A minibinder against a C_GCAxxG_C_C family protein

A methionine, with its long, pliable, sulfur-bearing side chain, marks the site on this target, a C_GCAxxG_C_C family protein from the Terrabacteria group. It sits in a helix, about a turn from a tyrosine. The binder is a helical protein of 77 residues. All structures and binding outcomes here are computed predictions, not measurements.

Target sequence: MVVDNTKQDFIEKVSKKAGDYEEMSVNCAQGTIAALAEEFDFDGIEELIKSASFFPGIMLRGETCGAVTGGLMALGMALGREKLSDPSYKTPEAAEELLRRRTLVWNFCEEFKEKWGSTMCNCVRPAIMGRDYNTMIPEERVQFINDDGAKMCRQPPEFAARLIAEILLAEGIEPKR

Starting binder: SEIRELRARLAQARDDYRKLRRKYVEKRRKLRETIAAGDFLRASMYRFYVRMLVDDLPYQIDRIIQLRRRLRRALAA

Predicted starting complex, target first:
């Protein structure tokens, strides 16, 4: 039994899985949500992955990083409102809990921004690769691929998955089995 | 010169094509391995990656063809 560092080992496992999925799929949003959904056994993993399809850079515009949007999907599964009619959003006690949850999610975004200088892909990718790419342009897409873009861009999904795994564990959300 | 620039661009396009072919072969191998292992989630991810690489191969071929035509015209002038 691996008792010592069990929490840390799990966090590193989730982090590595998010990086592996980014490298395999070339989609940082799908890689991030897939790793977290699997390791925390979220319902509807396939629907979550499908829902994340167009989030990287907000449809490749260089905007919000897919590691952030995929991470927000995972935080939403754990901390978000389940139904539009959820009464937990209508009482003074619910307002306090909502503020607490929003603060956790806000802080995740702030930690990501502190690490990378921004949540925007057009800042994060140059920090990692020395340039950005408009992958809607075929020539730039091939350059990104040939520069090992998927391998180089493991870092934001790994970082996001680590932070979110820490948040979820602290919130009492148990790992799969 | 134009000829020097076209030769450099053609050399780069050929190198890009070779690299893309190598990645395609690698990812096809990984796809086969994940299917054989019954790892259908990873297989699905590699299948998407392989499809993306296949979609880019005709572009690289066309790019090489167009650069060769431009170079031939420049040399004939």
């Amino acid at each position: 039994m691996v008792v010592d560092n069990t929490k840390q080992d799990f966090i590193e496992k989730v982090s590595k899985k998010a990086g592996d999925y980014e490298e395999m799929s070339v989609n940082c949003a799908q890689g991030t949500i897939a790793a977290l959904a699997e390791e925390f056994d979220f319902d509807g993993i396939e629907e979550l992955i499908k829902s994340a399809s167009f989030f990287p850079g907000i449809m490749l515009r260089g905007e919000t990083c897919g590691a952030v949007t995929g991470g927000l999907m995972a935080l939403g599964m754990a901390l978000g409102r389940e139904k539009l009619s959820d009464p937990s959003y209508k009482t003074p006690e619910a307002a306090e809990e909502l503020l607490r949850r929003r603060t956790l999610v806000w802080n995740f975004c702030e930690e990501f921004k502190e690490k990378w200088g921004s949540t925007m892909c057009n800042c994060v990718r140059p920090a990692i690769m020395g340039r950005d790419y408009n992958t809607m342009i075929p020539e730039e897409r091939v350059q990104f691929i040939n520069d090992d873009g998927a391998k180089m861009c493991r870092q934001p999904p790994e970082f996001a998955a680590r932070l979110i795994a820490e948040i979820l564990l602290a919130e009492g959300i148990e790992p799969k089995r | 010169s134009e000829i020097r620039e076209l030769r450099a661009r053609l050399a780069q396009a050929r190198d890009d094509y070779r690299k893309l072919r190598r990645k395609y072969v690698e990812k096809r191998r990984k796809l086969r391995e994940t299917i054989a292992a019954g790892d259908f989630l990873r297989a699905s991810m590699y299948r998407f990656y392989v499809r993306m690489l296949v979609d880019d191969l005709p572009y690289q071929i066309d790019r090489i063809i167009q650069l060769r035509r431009r170079l031939r015209r420049a040399l004939a002038a």

Each mutant is made from the running best and compared with it, and all mutations are in the binder. The first running best is the starting design, which cannot be placed on the target with any certainty.

1. L20→N, in the binder's first helix, ranks worse than the start. A hydrocarbon side chain gives way to a polar amide that generally suits helices less well. Neither design has a dependable position on the target, so no particular contact can be blamed.

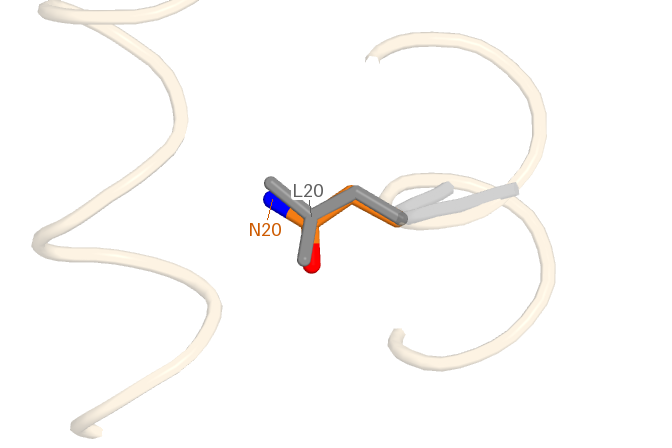
L20→N, with the old binder laid onto the new pose, the old side chain gray and the new one orange; target residues, blue in the close-ups, are too distant to appear here. Dashes in these pictures mark polar contacts in a single prediction; a bond that most other predictions lack is treated as absent in the text.

2. M45→I, in the second helix, leaves predicted affinity about the same. The side chain becomes branched and stiffer but stays nonpolar. The binder's placement remains uncertain, and methionine is kept.

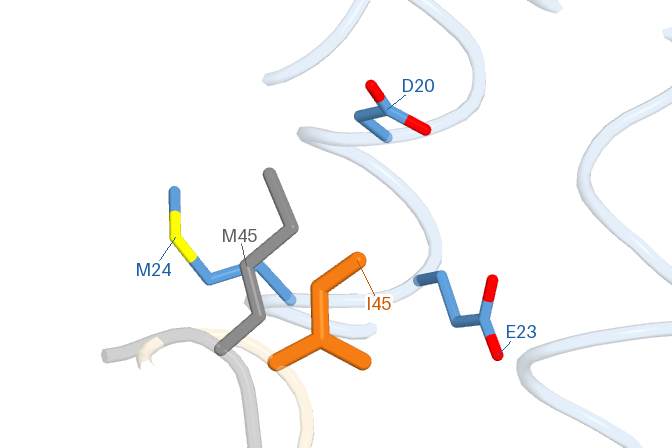
M45→I, with the old binder laid onto the new pose, near target D20, E23 and M24.

3. M45→Q comes out behind in the prediction. Glutamine has roughly the reach of methionine but a polar tip. Since isoleucine is tolerated, the position may prefer a nonpolar group, though there are no reliable contacts to confirm this.

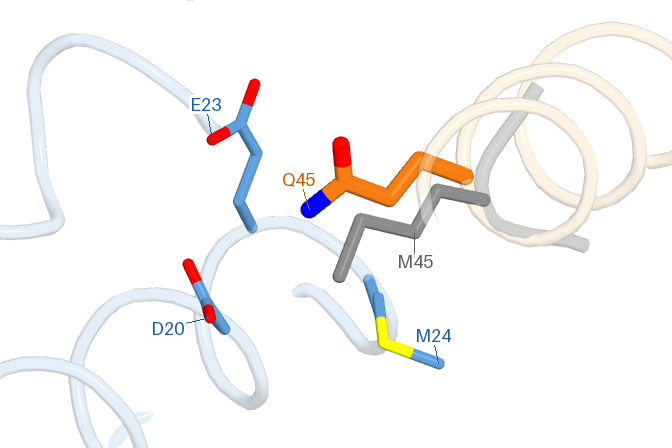
M45→Q, with the binders overlaid, alongside target D20, E23 and M24.

4. With L20→I, predicted affinity is lower. Isoleucine is as large and about as oily as leucine, but it branches nearer the backbone. Both it and asparagine fall short, so leucine's shape or its preference for helices may matter. The binding geometry is still unresolved.

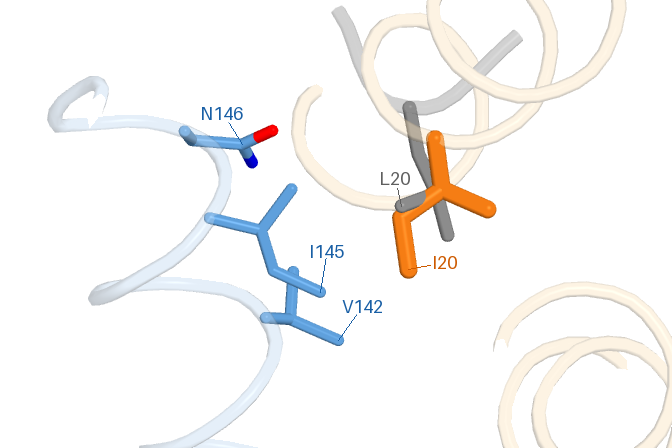
L20→I, shown with target V142, I145 and N146.

5. M45→K + Y46→L + L53→E ranks worse. Two nonpolar side chains on the second helix become charged, and an aromatic ring is removed. A loss of hydrophobic surface is a plausible cause, but the mutations arrive together and there is no trustworthy pose to read.

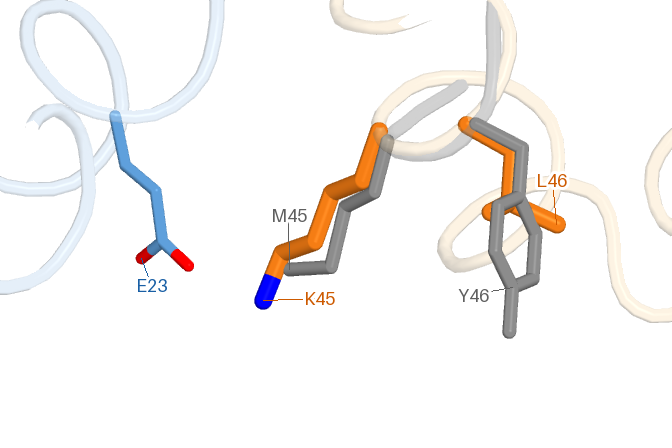
M45→K + Y46→L, with the binders overlaid and target E23 drawn.

6. D16→Y + L41→Y + Y46→M also lowers predicted affinity. Adding a ring to each helix while removing another does not settle the binder on the target, and contacts offer no explanation. The starting design remains the running best.

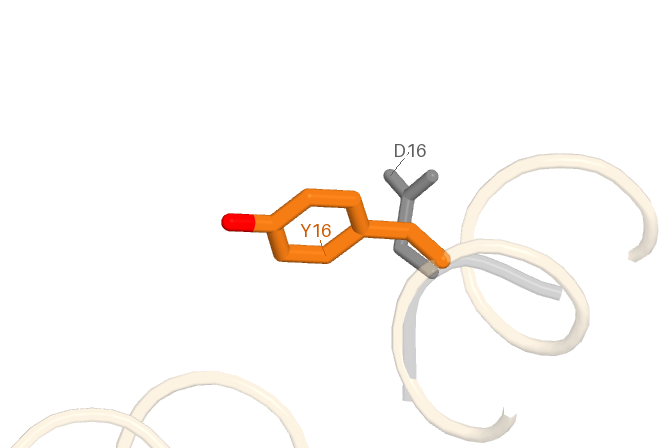
D16→Y, with the binders overlaid and no target residue near enough to draw.

7. Y49→F, in the second helix, comes out ahead in the prediction and becomes the running best. The binder now has a credible pose, in which its F49 rests against the target's methionine, M24, and the loop residue V26. Only a hydroxyl has been removed. Burying that group among nonpolar side chains would cost it its bonds to water, which probably explains why the bare ring suits this spot.

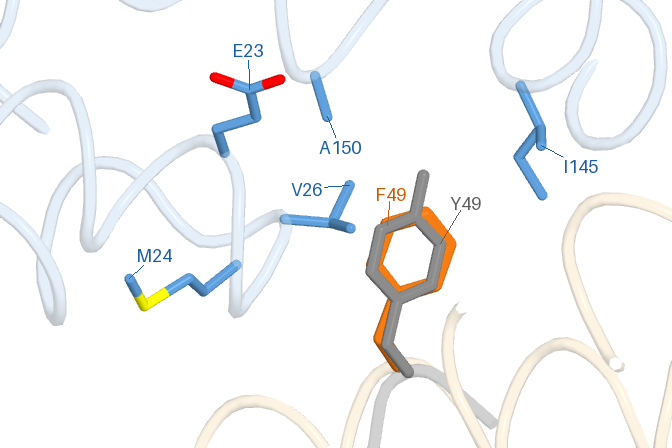
Y49→F among target E23, M24, V26, I145 and A150.

8. M52→Q ranks level with the running best and is not kept. Binder M52 lies against target V26, R141 and I145, whereas glutamine reaches only R141. Elsewhere, binder R42 gains a hydrogen bond to target Y21, which may offset the lost nonpolar packing.

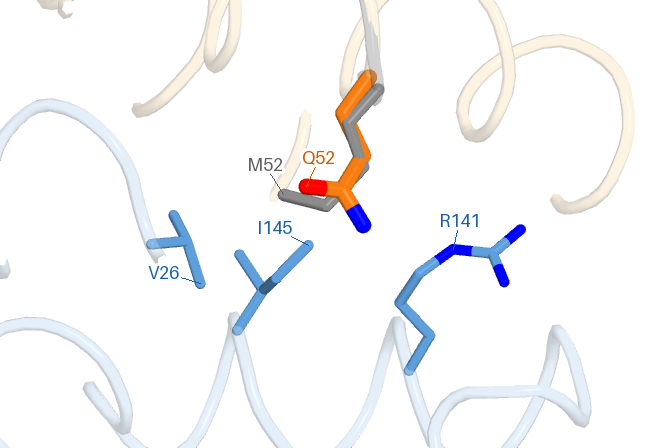
M52→Q beside target V26, R141 and I145.

9. K19→I makes little difference to predicted affinity. Either side chain leans from the first helix onto target N146, so this contact seems not to need a charge. Lysine stays.

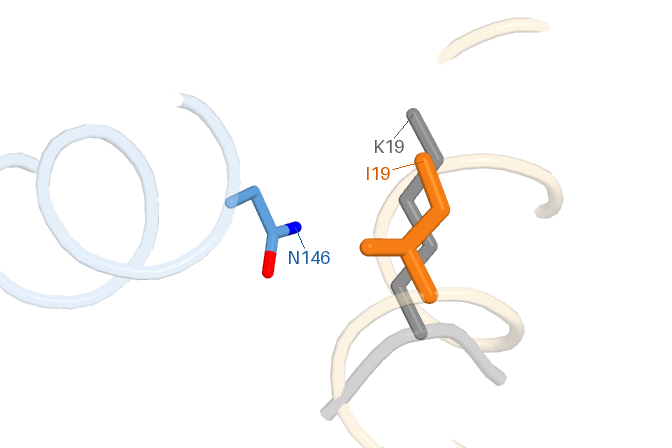
K19→I next to target N146.

10. D56→T ranks far better and is carried forward. In the second helix, binder D56 touches target R141 and V142 and forms a salt bridge with R141. Threonine keeps the packing against R141 and hydrogen-bonds to it, while binder R42 gains a hydrogen bond to target Y21. That second bond also appears with M52→Q, without a net gain. One reading is that a carboxylate here pays more to shed its water than the salt bridge returns, whereas a neutral hydroxyl engages the arginine more cheaply.

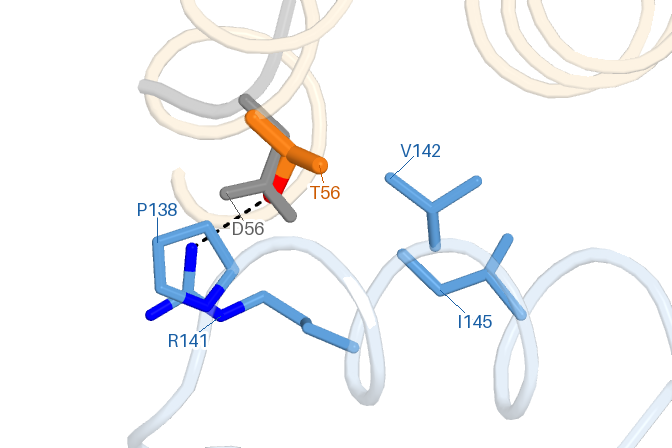
D56→T with target P138, R141, V142 and I145.

11. L20→T falls far behind in the prediction. Binder L20 nestles against V142, I145 and N146 on one face of a target helix. The shorter threonine loses V142 and only grazes the other two. Binder D16 gains a hydrogen bond to target N146 and binder T56 meets target I145, but binder R42 loses its contact with target M24. Leucine appears to fill this patch in a way that smaller, polar or differently branched residues cannot, in keeping with the asparagine and isoleucine results.

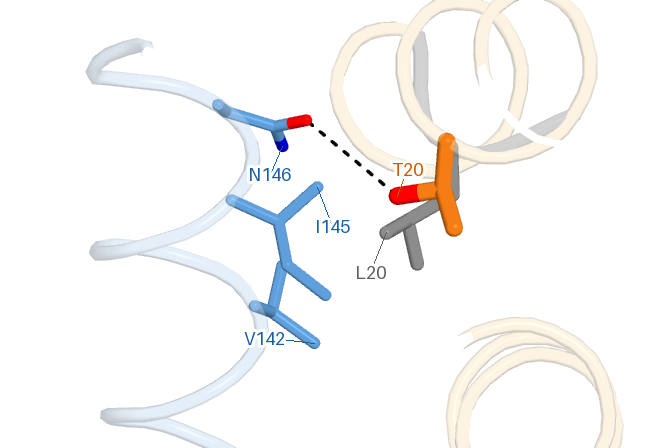
L20→T opposite target V142, I145 and N146.

12. For R14→K + M45→F + Y59→W, predicted affinity is essentially unchanged. Binder position 14 has no lasting contact with the target in either form. At position 45, phenylalanine keeps methionine's contacts with target Y21, M24 and S25 and extends to A34 and I49. At position 59, tryptophan covers target P138, E139 and V142, as tyrosine does. Broader contact brings no net benefit in this combination, and the mutant is set aside.

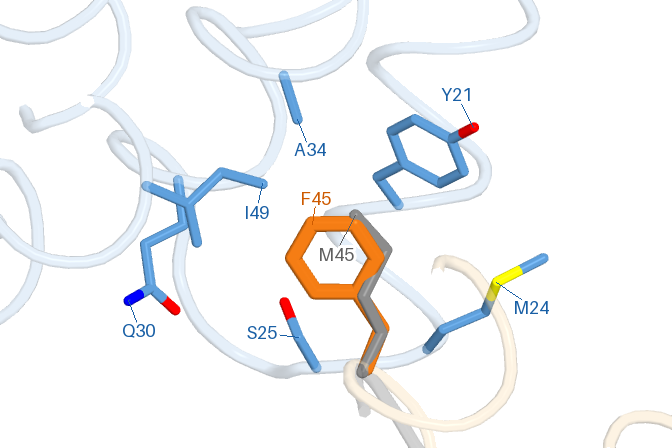
M45→F amid target Y21, M24, S25, Q30, A34 and I49.

13. S1→G ranks about the same and is not adopted. Neither residue, in the loop at the binder's amino terminus, holds a contact with the target.

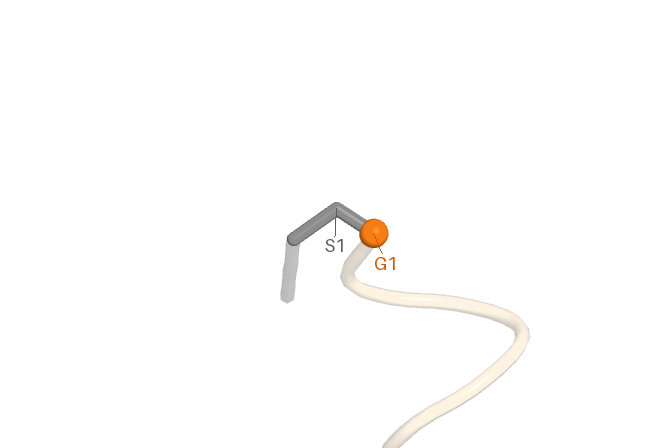
S1→G, with no target residue close enough to be shown.

14. M45→F + F48→D + Y59→W gives higher predicted affinity, and all three mutations join the running best. Binder F45 again extends to target A34 and I49, and binder W59 keeps the contacts of the tyrosine it replaces. Position 48 only brushes target S25 and Q30, whether as phenylalanine or aspartate. Comparison with mutant 12 points toward F48→D, perhaps because a poorly buried ring is replaced by a group at ease in water. That mutant also carries R14→K, however, so the effect is not isolated, and the contacts do not explain the difference.

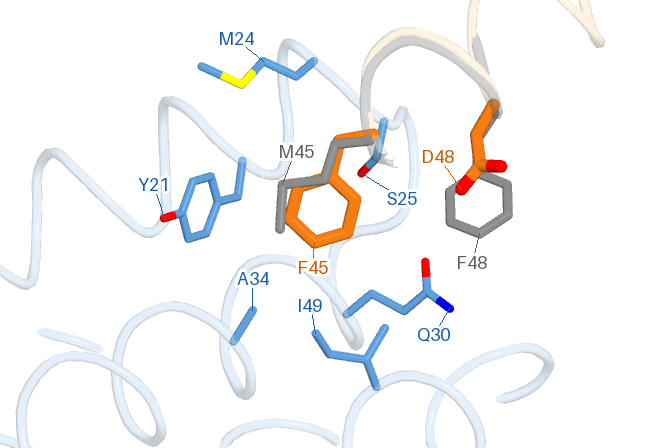
M45→F + F48→D with target Y21, M24, S25, Q30, A34 and I49.

15. F45→E + P58→I + W59→G ranks far worse. Glutamate and glycine keep none of the contacts of the two rings, and position 58 is off the interface before and after. The binder shifts: its L20 leaves target I145, its L41 leaves target Y21, and its R42 moves away from the like charge of target K17. Binder D16 gains a hydrogen bond to target Q143, and binder K23 settles against target N146. The loss of aromatic packing at both ends of the interface is the likely cause, though no single mutation can be held responsible.

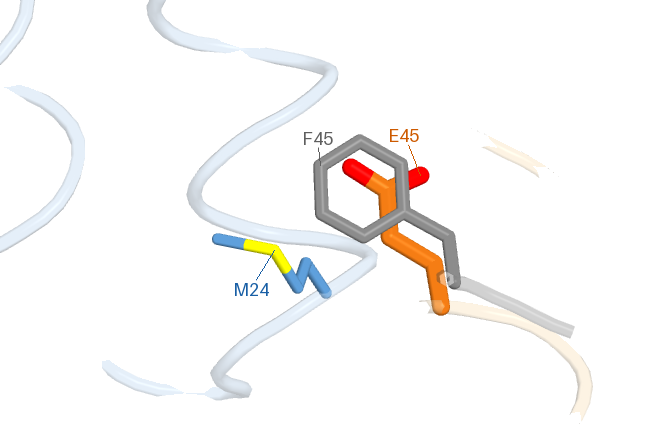
F45→E, with the old binder laid onto the new pose and target M24 drawn.

16. D16→N + L41→I + Y46→F comes out even in the prediction and is not kept. Binder N16, like aspartate, lies against target V142 and has a backbone hydrogen bond to N146. Binder I41 retains target Y21 and adds target I49, binder F46 stays on target M24, and binder F45 picks up target Q30. These conservative exchanges preserve the existing contacts, and the extra ones bring no evident gain.

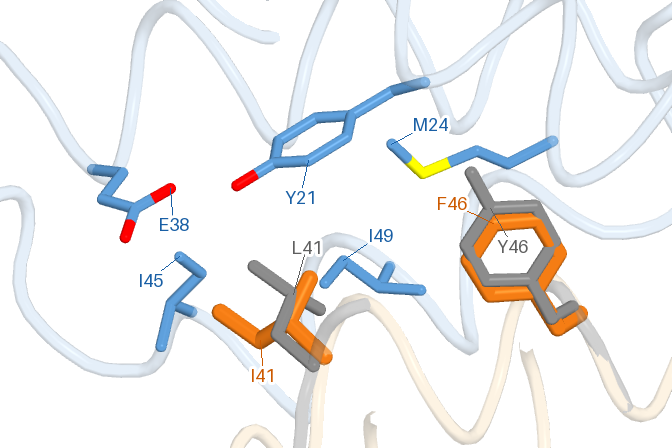
L41→I + Y46→F with target Y21, M24, E38, I45 and I49.

The best design overall is mutant 14, which differs from the start by M45→F + F48→D + Y49→F + D56→T + Y59→W. It ranks far better than the starting design, and its interface is predicted with confidence.

Final binder: SEIRELRARLAQARDDYRKLRRKYVEKRRKLRETIAAGDFLRASFYRDFVRMLVDTLPWQIDRIIQLRRRLRRALAA

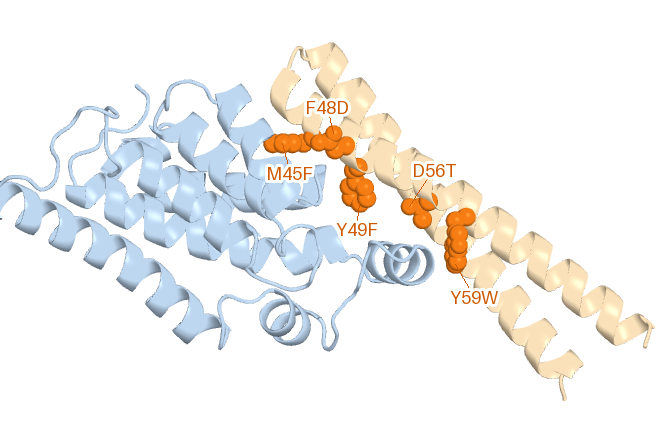
The whole final complex, with the target pale blue, the binder pale orange and the side chains that differ from the start as orange spheres.

The predictions favor a binder that covers two neighboring patches with nonpolar side chains. Around target M24, the clearest preference is for a ring without a hydroxyl at binder position 49, where phenylalanine touches target M24, V26 and A150. Position 45 accepts methionine, isoleucine or phenylalanine, and binder L41, R42 and Y46 complete the cover over target Y21 and M24.

Along the target helix from P138 to N146, the predictions favor leucine at binder position 20 and a small, neutral hydrogen-bonding residue, threonine, at 56, facing target R141. Tyrosine or tryptophan serves at 59. Binder M52 and L53 add packing against target I145, while binder K23 forms a salt bridge with target D148. Positions 16, 19 and 52 tolerate N, I and Q respectively, and 48 needs no ring.

The changes to avoid, by these predictions, are shortening or rebranching L20, putting a polar or charged group at 45, stripping the rings from 45 and 59 together, and choosing aspartate at 56 merely because an arginine lies opposite.